Edits to an antibody Fv modelled against an Aquimarina response regulator receiver domain-containing protein

The starting design was an antibody Fv whose heavy chain (HC) and light chain (LC) sat against a partly helical, partly looped surface of a response regulator receiver domain-containing protein from Aquimarina. All structures and outcomes described here came from computation, and no affinity was measured.

Target sequence, possibly one domain of the protein: MAPQLRNNLKFLLIDDSKATNFFNKVMIEKVATPKDLKIAVNGLDALNILNLPYIPDLIFLDINMPVMDGWEFLKEFQKLDTRFKNVSIMIMLGVELPLEKKVLIHTIPNVKGCTGKMLTRDIIQNVIARLNDSTLTGLDNTTSGC

Starting design: VH: QVQLLESGAELARPGASVKLSCKASGYTFKYYWMQWVRQRPGQGLEWIGAILPATGQTRYSQKFKGKATLTADTSSSTASMQLSSLASEDSAVYYCARISGDLDYWGQGTSVTVSS VL: DIQMTQSPSSLSASLGGKVTITCKANQDLEGFLAWYQHKPGKGPRLLIYYADSLKSGISSRFSGSGSGRDYSFSISNLEPEDAATYYCLQEYSEFLTFGGGTKLEIK

A model of the two together, with the target as the first chain:
């Protein structure tokens, strides 16, 4: 009875926009029936949540945030203890990343891909299905999301 | 290399206060909770509380509310604990620590002796 | 308010033997439990984290198991340096709690 309980996942949304967080929270709740869902308004807030502890299955991460942006968060995340090594991170973008940043995120094993800032039903279903699919092989690298 | 270097031993009279310090190096001090733990002679380990240096947020064991006050100075990467209204039962070794899953870093311990 | 009951409080065993120590919580910890070794004059040392994961560099003679409220810690093939006090620690809450400790003597 292994990974089918992945539909009861723990989520962390990291975005400084209240409107975006509200929309994405509602969409995840409708599509996925999360075991838990927490919201951080910047990278430092996210680290504090992780260290409660809170070990999510999936993080949706916005890059441009005050206090600690998404790049600094990713740097600190890689220094967390090994309980976090299997956490999946999806980067939420409004525009495509520069090539150098696309290369950088491929060096971070937890980053599984990129998506839009507004999480649609199709986006959520696709991300969860890939996490449930066997080995949790990385999401395909596509320039459309990154 | 993570290191936590605690201040030296303290001798105090009942009713006094002492301030212990813990200087951190080898990691981003301000982003992670610093724990404080004590052990009285012949007793077990007791968690006192924790501080998040970037925000100054604190958490205290109920037993140590009013006894311990935690602060942090991010410019010197130093966490501090003030113990007030000292009594003989406060005689112990006090540790600072970073405790998170398999991350396990402890100071060397600071002995506090309260005697009249 | 999480309470930890650690048993036994003291224990004596022969070299080469095996011992088991238990820790029971008053609520589900979801595996957020660690085991520490503490010797006089030294700081505590982590042996097992997340209930059953061996800390890097620690002998595989140490092991942990359990879930929910009930956790166990074992040392096999006892060596003289295993004489110490052992503690469980819950990390489920932001308010940490140590067990009462188990003093192990090697005969």
């Amino acid at each position: 009875m292994a990974p089918q309980l992945r539909n009861n996942l723990k989520f962390l949304l990291i975005d400084d926009s209240k409107a975006t967080n509200f929309f994405n929270k509602v969409m995840i709740e409708k599509v996925a029936t999360p075991k838990d869902l927490k919201i951080a308004v910047n990278g430092l807030d996210a680290l504090n949540i992780l260290n409660l502890p809170y070990i999510p299955d999936l993080i949706f991460l916005d890059i441009n945030m005050p206090v600690m942006d998404g790049w600094e968060f990713l740097k600190e995340f890689q220094k967390l203890d090994t309980r976090f090594k299997n956490v999946s991170i999806m980067i939420m973008l409004g525009v495509e990343l520069p090539l150098e940043k696309k290369v950088l995120i491929h060096t971070i094993p937890n980053v599984k891909g990129c998506t839009g800032k507004m999480l649609t039903r199709d986006i959520i279903q696709n991300v969860i299905a890939r996490l449930n699919d066997s080995t949790l092989t990385g999401l395909d690298n596509t320039t459309s999301g990154c | 290399q993570v290191q936590l270097l605690e201040s030296g031993a303290e001798l105090a009279r009942p009713g006094a206060s002492v301030k212990l310090s813990c200087k951190a190096s080898g990691y981003t001090f301000k982003y992670y909770w610093m724990q404080w733990v004590r052990q009285r002679p012949g007793q077990g380990l007791e968690w006192i509380g924790a501080i998040l240096p970037a925000t100054g947020q604190t958490r205290y064991s109920q037993k140590f509310k009013g006894k311990a006050t935690l602060t942090a100075d991010t410019s010197s990467s130093t966490a501090s604990m003030q113990l007030s209204s000292l009594a003989s039962e406060d005689s112990a070794v006090y540790y600072c620590a970073r405790i998170s899953g398999d991350l396990d870093y402890w100071g060397q311990g600071t002995s506090v002796t309260v005697s009249s | 308010d999480i309470q930890m009951t650690q048993s036994p409080s003291s224990l004596s065993a022969s070299l080469g033997g095996k011992v088991t120590i238990t820790c029971k919580a008053n609520q589900d910890l979801e595996g957020f439990l660690a085991w520490y070794q503490h010797k006089p004059g030294k700081g505590p040392r982590l042996l097992i984290y997340y209930a059953d994961s061996l800390k890097s560099g620690i002998s595989s003679r140490f092991s942990g198991s359990g879930s929910g409220r009930d956790y166990s810690f074992s040392i096999s093939n006892l060596e003289p340096e295993d004489a110490a006090t052992y503690y469980c620690l819950q990390e489920y809450s932001e308010f940490l709690t140590f067990g009462g400790g188990t003093k192990l003597e090697i005969k």

Numbering runs sequentially along each chain, without an antibody numbering scheme, and residues lacking an HC or LC prefix belong to the target. In CDR-H1, HC Y31 lay against L44, L47, M68, E72 and E76, HC T28 and HC Y32 hydrogen-bonded to E76, and HC W33 reached N48 and N51. CDR-H3 met the stretch from D81 to R83 through HC S100, HC D102 and HC L103. The LC covered L52, P53, I55, T82 and R83. Each candidate was compared with the template, meaning the best design up to that point, which was initially the starting design.

(1) LC F32Y with LC Y92K was computed to be strongly unfavorable, and the template was kept. In CDR-L1, LC F32 had rested against P53, I55 and R83, whereas LC Y92 in CDR-L3 only grazed L52 and P53. The candidate had no reliable pose from which to read new contacts. An added hydroxyl may have been hard to accommodate beside the nonpolar P53 and I55, although neither edit was tested alone.

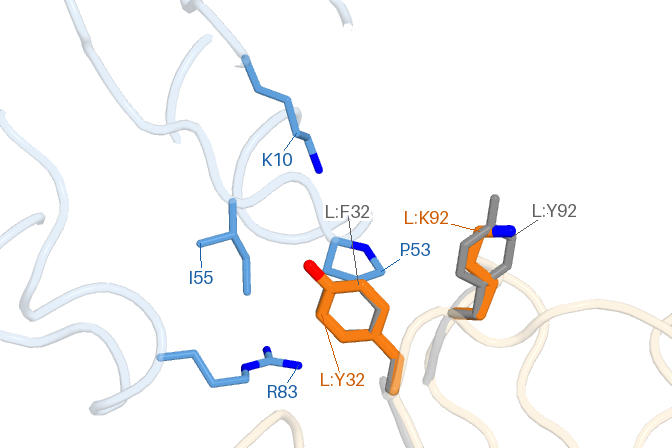
LC F32Y and LC Y92K on the template's pose near K10, P53, I55 and R83, with old side chains in gray, new ones in orange and target residues in blue. Each close-up shows one of several predicted models, with close polar atoms joined by dashes; the text follows the consensus of the predictions, so the two can differ.

(2) The combination of HC T28V, HC S100A and HC G101S was computed to be highly unfavorable. HC T28 had hydrogen-bonded to E76 and HC S100 to D81 and R83, while HC G101 lay at the margin of those last two residues. No dependable complex was obtained. Valine and alanine lack the hydroxyl of the residues they replaced, so lost hydrogen bonding was a plausible cause, and serine in place of glycine could also have constrained CDR-H3.

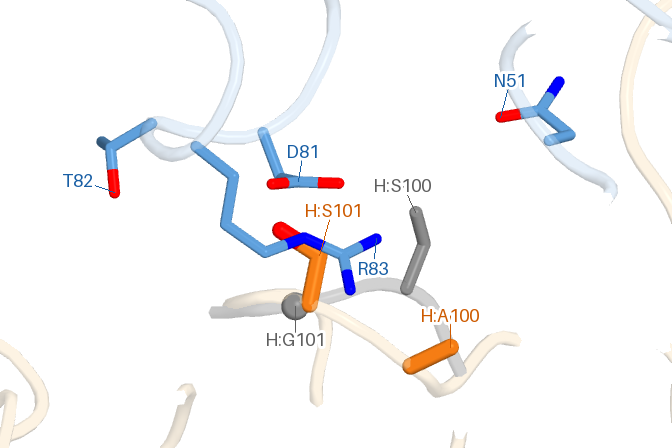
HC G101S and HC S100A overlaid on the template's pose, with N51, D81, T82 and R83.

(3) Pairing HC L103F with LC E30Q was computed to be unfavorable by a wide margin. HC L103 had leaned on D81, and LC E30 in CDR-L1 had only a glancing contact with K10. The candidate could not be placed with confidence. A rigid aromatic ring may have fitted poorly beside the aspartate, and glutamine gave up any weak charge attraction to K10.

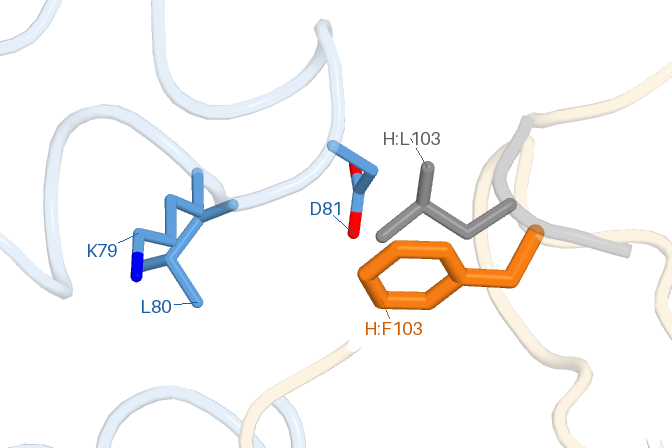
HC L103F shown on the template's pose beside K79, L80 and D81.

(4) HC Y31R and HC Q57G together were computed to be strongly unfavorable. HC Y31 had covered the hydrophobic patch of L44, L47 and M68 and hydrogen-bonded to E72, while HC Q57 in CDR-H2 scarcely met N48. The binding mode became uncertain. Arginine could in principle pair with E72 or E76, but it would probably cover the nonpolar patch less well than a tyrosine ring.

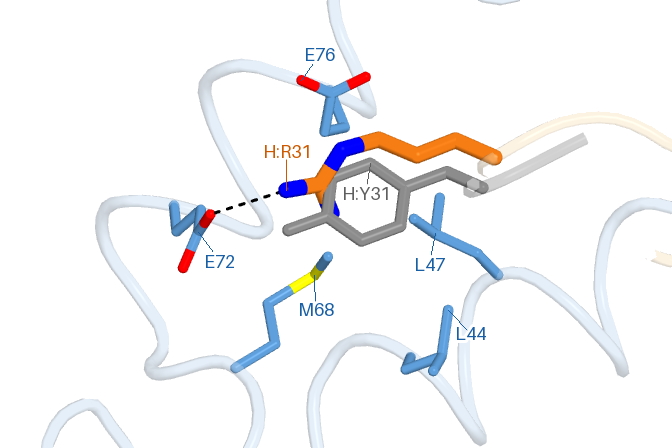
HC Y31R among L44, L47, M68, E72 and E76.

(5) For HC Y32N with HC L103Y, the result was computed to be very unfavorable. HC Y32 had formed hydrogen bonds to both the backbone and the side chain of E76, and HC L103 had contacted D81. Asparagine shortened the first side chain considerably, while tyrosine put another ring next to the aspartate. Without a trustworthy pose, the effects of the two could not be separated.

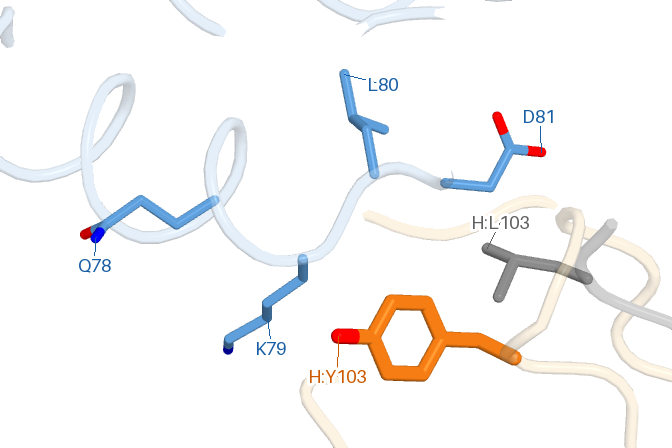
HC L103Y with Q78, K79, L80 and D81.

(6) The triple edit HC T28H, HC D102H and LC E94L was computed to be markedly unfavorable, leaving no credible pose. Previously HC T28 had bonded to E76, and LC E94 in CDR-L3 had lain against L52. HC D102 had sat close to the like-charged D81 but also hydrogen-bonded to the backbone and side chain of T82. Histidine would have eased the repulsion, possibly at the greater cost of those bonds.

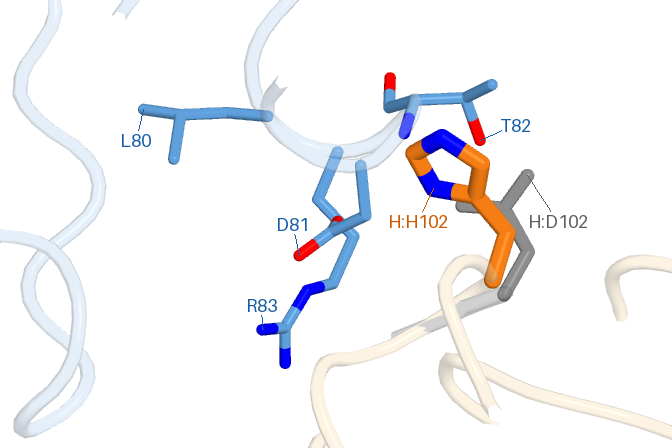
HC D102H superposed on the template's pose, near L80, D81, T82 and R83.

(7) A candidate carrying HC Y31M, HC W33S and HC G101E was computed to be strongly unfavorable. The edits removed the ring over L44, L47 and M68, along with the indole that had bonded to N48 and rested on N51. They also introduced a carboxylate where glycine had skirted D81 and R83. No pose was well supported, and either the lost aromatic surface or the added acid near D81 could have been responsible.

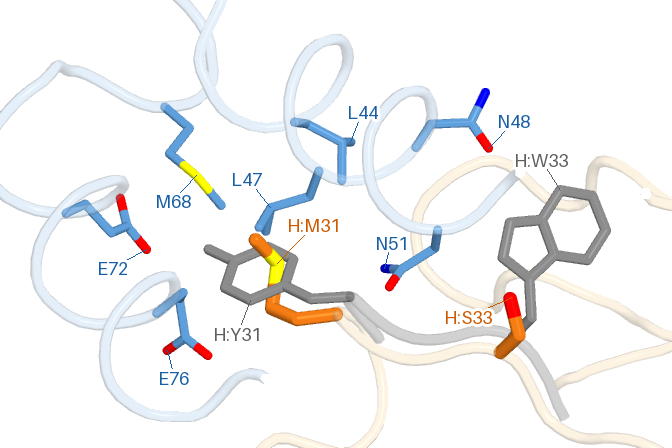
HC Y31M and HC W33S on the template's pose, facing L44, L47, N48, N51, M68, E72 and E76.

(8) HC Y32H combined with HC L103I was computed to be highly unfavorable, so the starting design remained the template. The original residues had supplied hydrogen bonds to E76 and packing against D81, respectively. Histidine is a shorter aromatic residue, and isoleucine branches closer to the backbone than leucine. The candidate's placement was too uncertain to show which difference mattered.

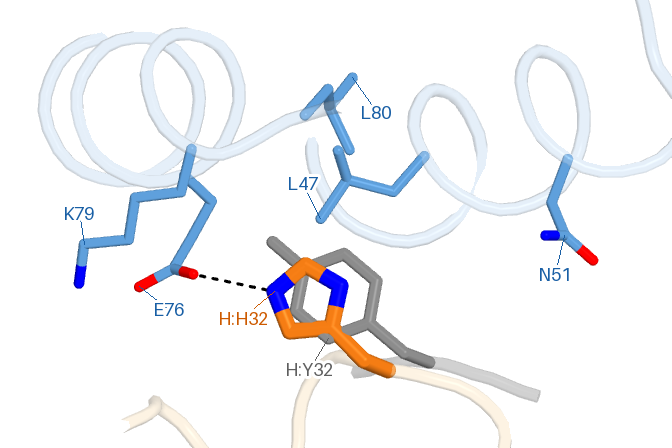
HC Y32H in relation to L47, N51, E76, K79 and L80.

(9) HC L103K with LC Y92K was computed to be favorable, and this candidate became the template. HC K103 lay along both L80 and D81, where leucine had contacted only D81, and HC T28 gained packing against E76. LC K92 remained as peripheral to L52 and P53 as the tyrosine had been. Lysine plausibly suited HC position 103 by offering a flexible hydrocarbon stem to L80 and a positive charge near D81, although no salt bridge was seen. The tolerance of LC Y92K here suggested that LC F32Y had been the problem in candidate 1.

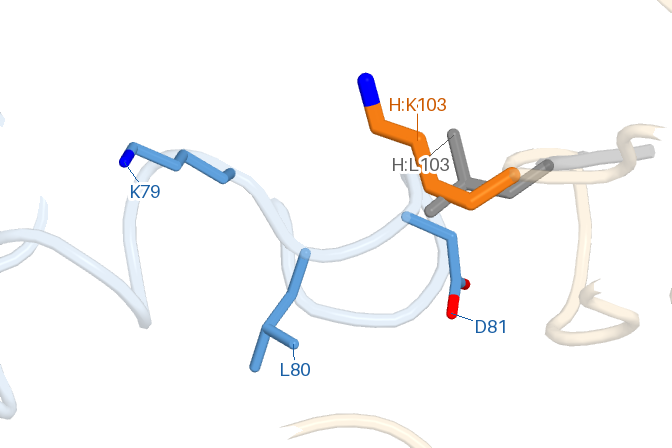
HC L103K alongside K79, L80 and D81.

(10) Adding HC T28S and HC T55I was computed to be unfavorable, and neither edit was retained at this step. HC S28 kept the hydrogen bond to E76 but lost the packing that threonine had provided. In CDR-H2, HC I55 only brushed L44, as its predecessor had. Elsewhere, a hydrogen bond from HC D102 to T82 and the contact of LC Y50 with I55 disappeared. These distant losses may have accounted for the decline, but their link to the edits was unclear.

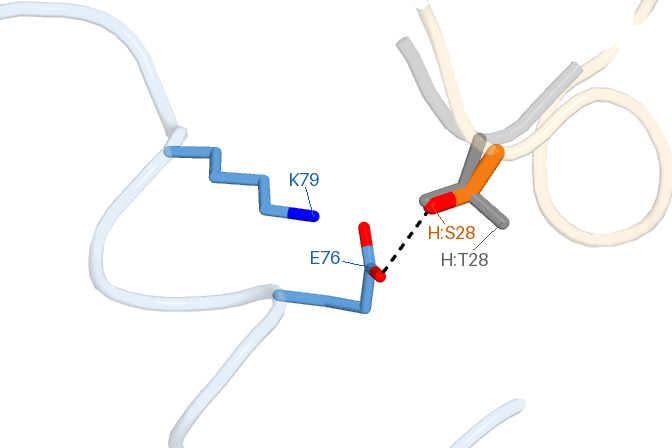
HC T28S next to E76 and K79.

(11) HC T28S, LC G31K and LC E94T were jointly computed to be favorable, and all three entered the template. HC S28 again gave up packing on E76, but this time hydrogen-bonded to both E76 and K79. LC T94 preserved the contact with L52 without placing a charge beside that leucine, and LC position 31 in CDR-L1 made no persistent contact before or after. HC Y32 gained packing on N51, while HC Y31 lost its packing on E72. Since HC T28S had also appeared in candidate 10, the gain could not be assigned to serine alone.

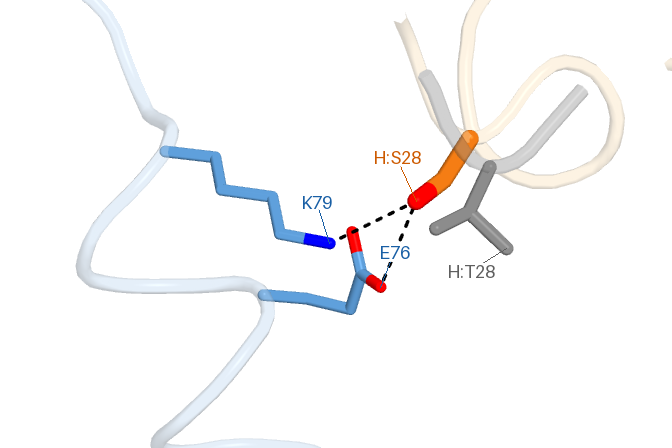
HC T28S with the target's E76 and K79.

(12) HC Y32P with HC D102K was computed to be severely unfavorable. In the template, HC Y32 lay against N51 and L80 and bonded to E76, and HC D102 bonded to T82. No convincing pose emerged. Proline removed the ring and restricted the CDR-H1 backbone. Lysine offered a charge complementary to D81 but could not accept hydrogen bonds as aspartate did, which again suggested that the T82 bonds were worth the nearby repulsion.

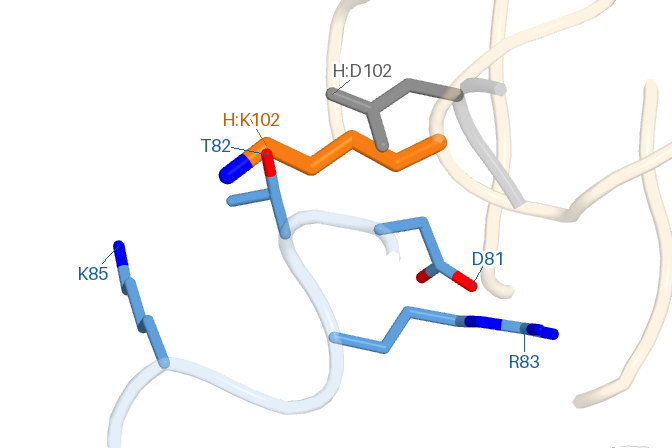
HC D102K placed on the template's pose, with D81, T82, R83 and K85.

(13) The pair HC Y32H and HC T55I was computed to be favorable and was carried forward. HC H32 formed a hydrogen bond to N51, replacing the tyrosine's bonds to E76 and its packing on N51 and L80. HC I55 stayed at the fringe of L44 and N48, while nearby HC L52 gained packing against N48. The tyrosine's bonds to E76 were therefore dispensable in this template. Both edits had appeared in unfavorable candidates (8 and 10), so their effects seemed to depend on the accompanying residues.

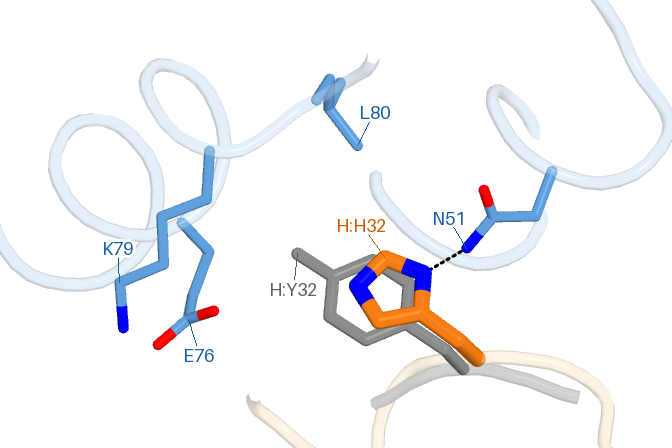
HC Y32H surrounded by N51, E76, K79 and L80.

(14) LC Y49L with LC Y50W was computed to be strongly unfavorable, and the template stood. The framework residue LC Y49 had hydrogen-bonded to T82 and lain against R83, whereas leucine made no lasting contact. In CDR-L2, LC W50 contacted D81, T82 and R83 but lost the tyrosine's contact with I55. HC S100 also lost its hydrogen bond to R83. The larger ring apparently did not compensate for the disrupted network around T82 and R83.

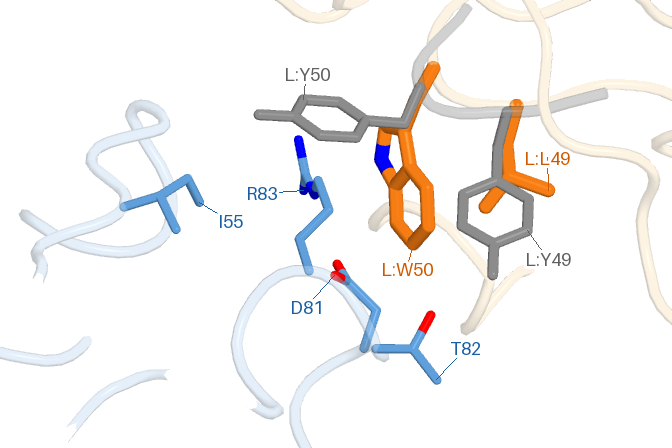
LC Y50W and LC Y49L near I55, D81, T82 and R83.

(15) Introducing HC S100T and HC K103S was computed to be very unfavorable, and both edits were discarded. HC S100 had bonded to D81 and R83, and HC K103 had extended along L80 and D81. The candidate lacked a reliable pose. Threonine retained a hydroxyl, but its methyl group may have crowded the site, while serine had neither the reach nor the charge of lysine.

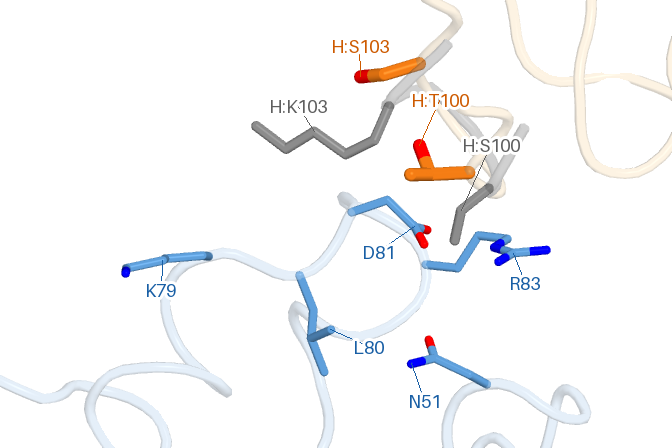
HC S100T and HC K103S laid onto the template's pose, with N51, K79, L80, D81 and R83.

Candidate 13 was the best design overall. It was computed to be far more favorable than the start, and its interface was predicted with confidence. It carried HC T28S, Y32H, T55I and L103K, together with LC G31K, Y92K and E94T.

Final design: VH: QVQLLESGAELARPGASVKLSCKASGYSFKYHWMQWVRQRPGQGLEWIGAILPAIGQTRYSQKFKGKATLTADTSSSTASMQLSSLASEDSAVYYCARISGDKDYWGQGTSVTVSS VL: DIQMTQSPSSLSASLGGKVTITCKANQDLEKFLAWYQHKPGKGPRLLIYYADSLKSGISSRFSGSGSGRDYSFSISNLEPEDAATYYCLQEKSTFLTFGGGTKLEIK

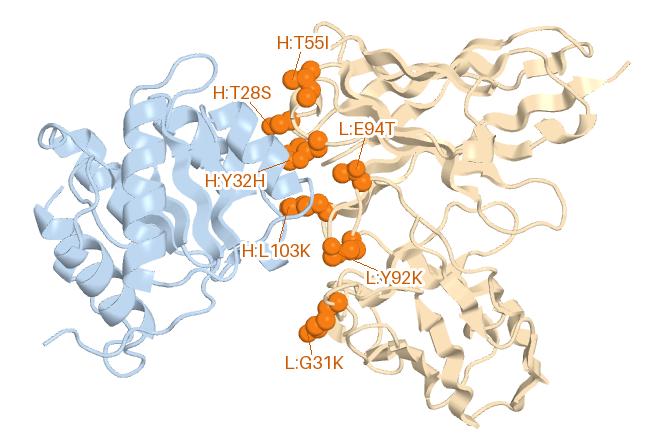
The whole final complex, with the target in pale blue, the binder in pale orange and side chains that differ from the start as orange spheres.

The predictions favored a binder that engaged the stretch from L80 to R83 with closely fitted polar groups. These were serine at HC 100 for D81 and R83, aspartate at HC 102 for T82, and a long, flexible lysine at HC 103 along L80 and D81. Around R83 they favored aromatic rings at LC F32, LC Y49 and LC Y50, which between them also reached P53, I55 and T82, and the final model included a salt bridge from LC E91 to R83. On the helical side they favored tyrosine at HC 31 over L44, L47 and M68, a small hydroxyl-bearing residue at HC 28 for E76 and K79, and, in the final context, histidine at HC 32 for N51. HC L52 against N48 and LC T94 against L52 completed the interface.

The predictions argued against removing the HC Y31 or LC Y49 ring, enlarging LC F32 or LC Y50, replacing HC S100, HC G101 or HC D102, and placing aromatic, beta-branched or very short residues at HC 103. Because every candidate combined edits, these preferences remained inferences about individual positions.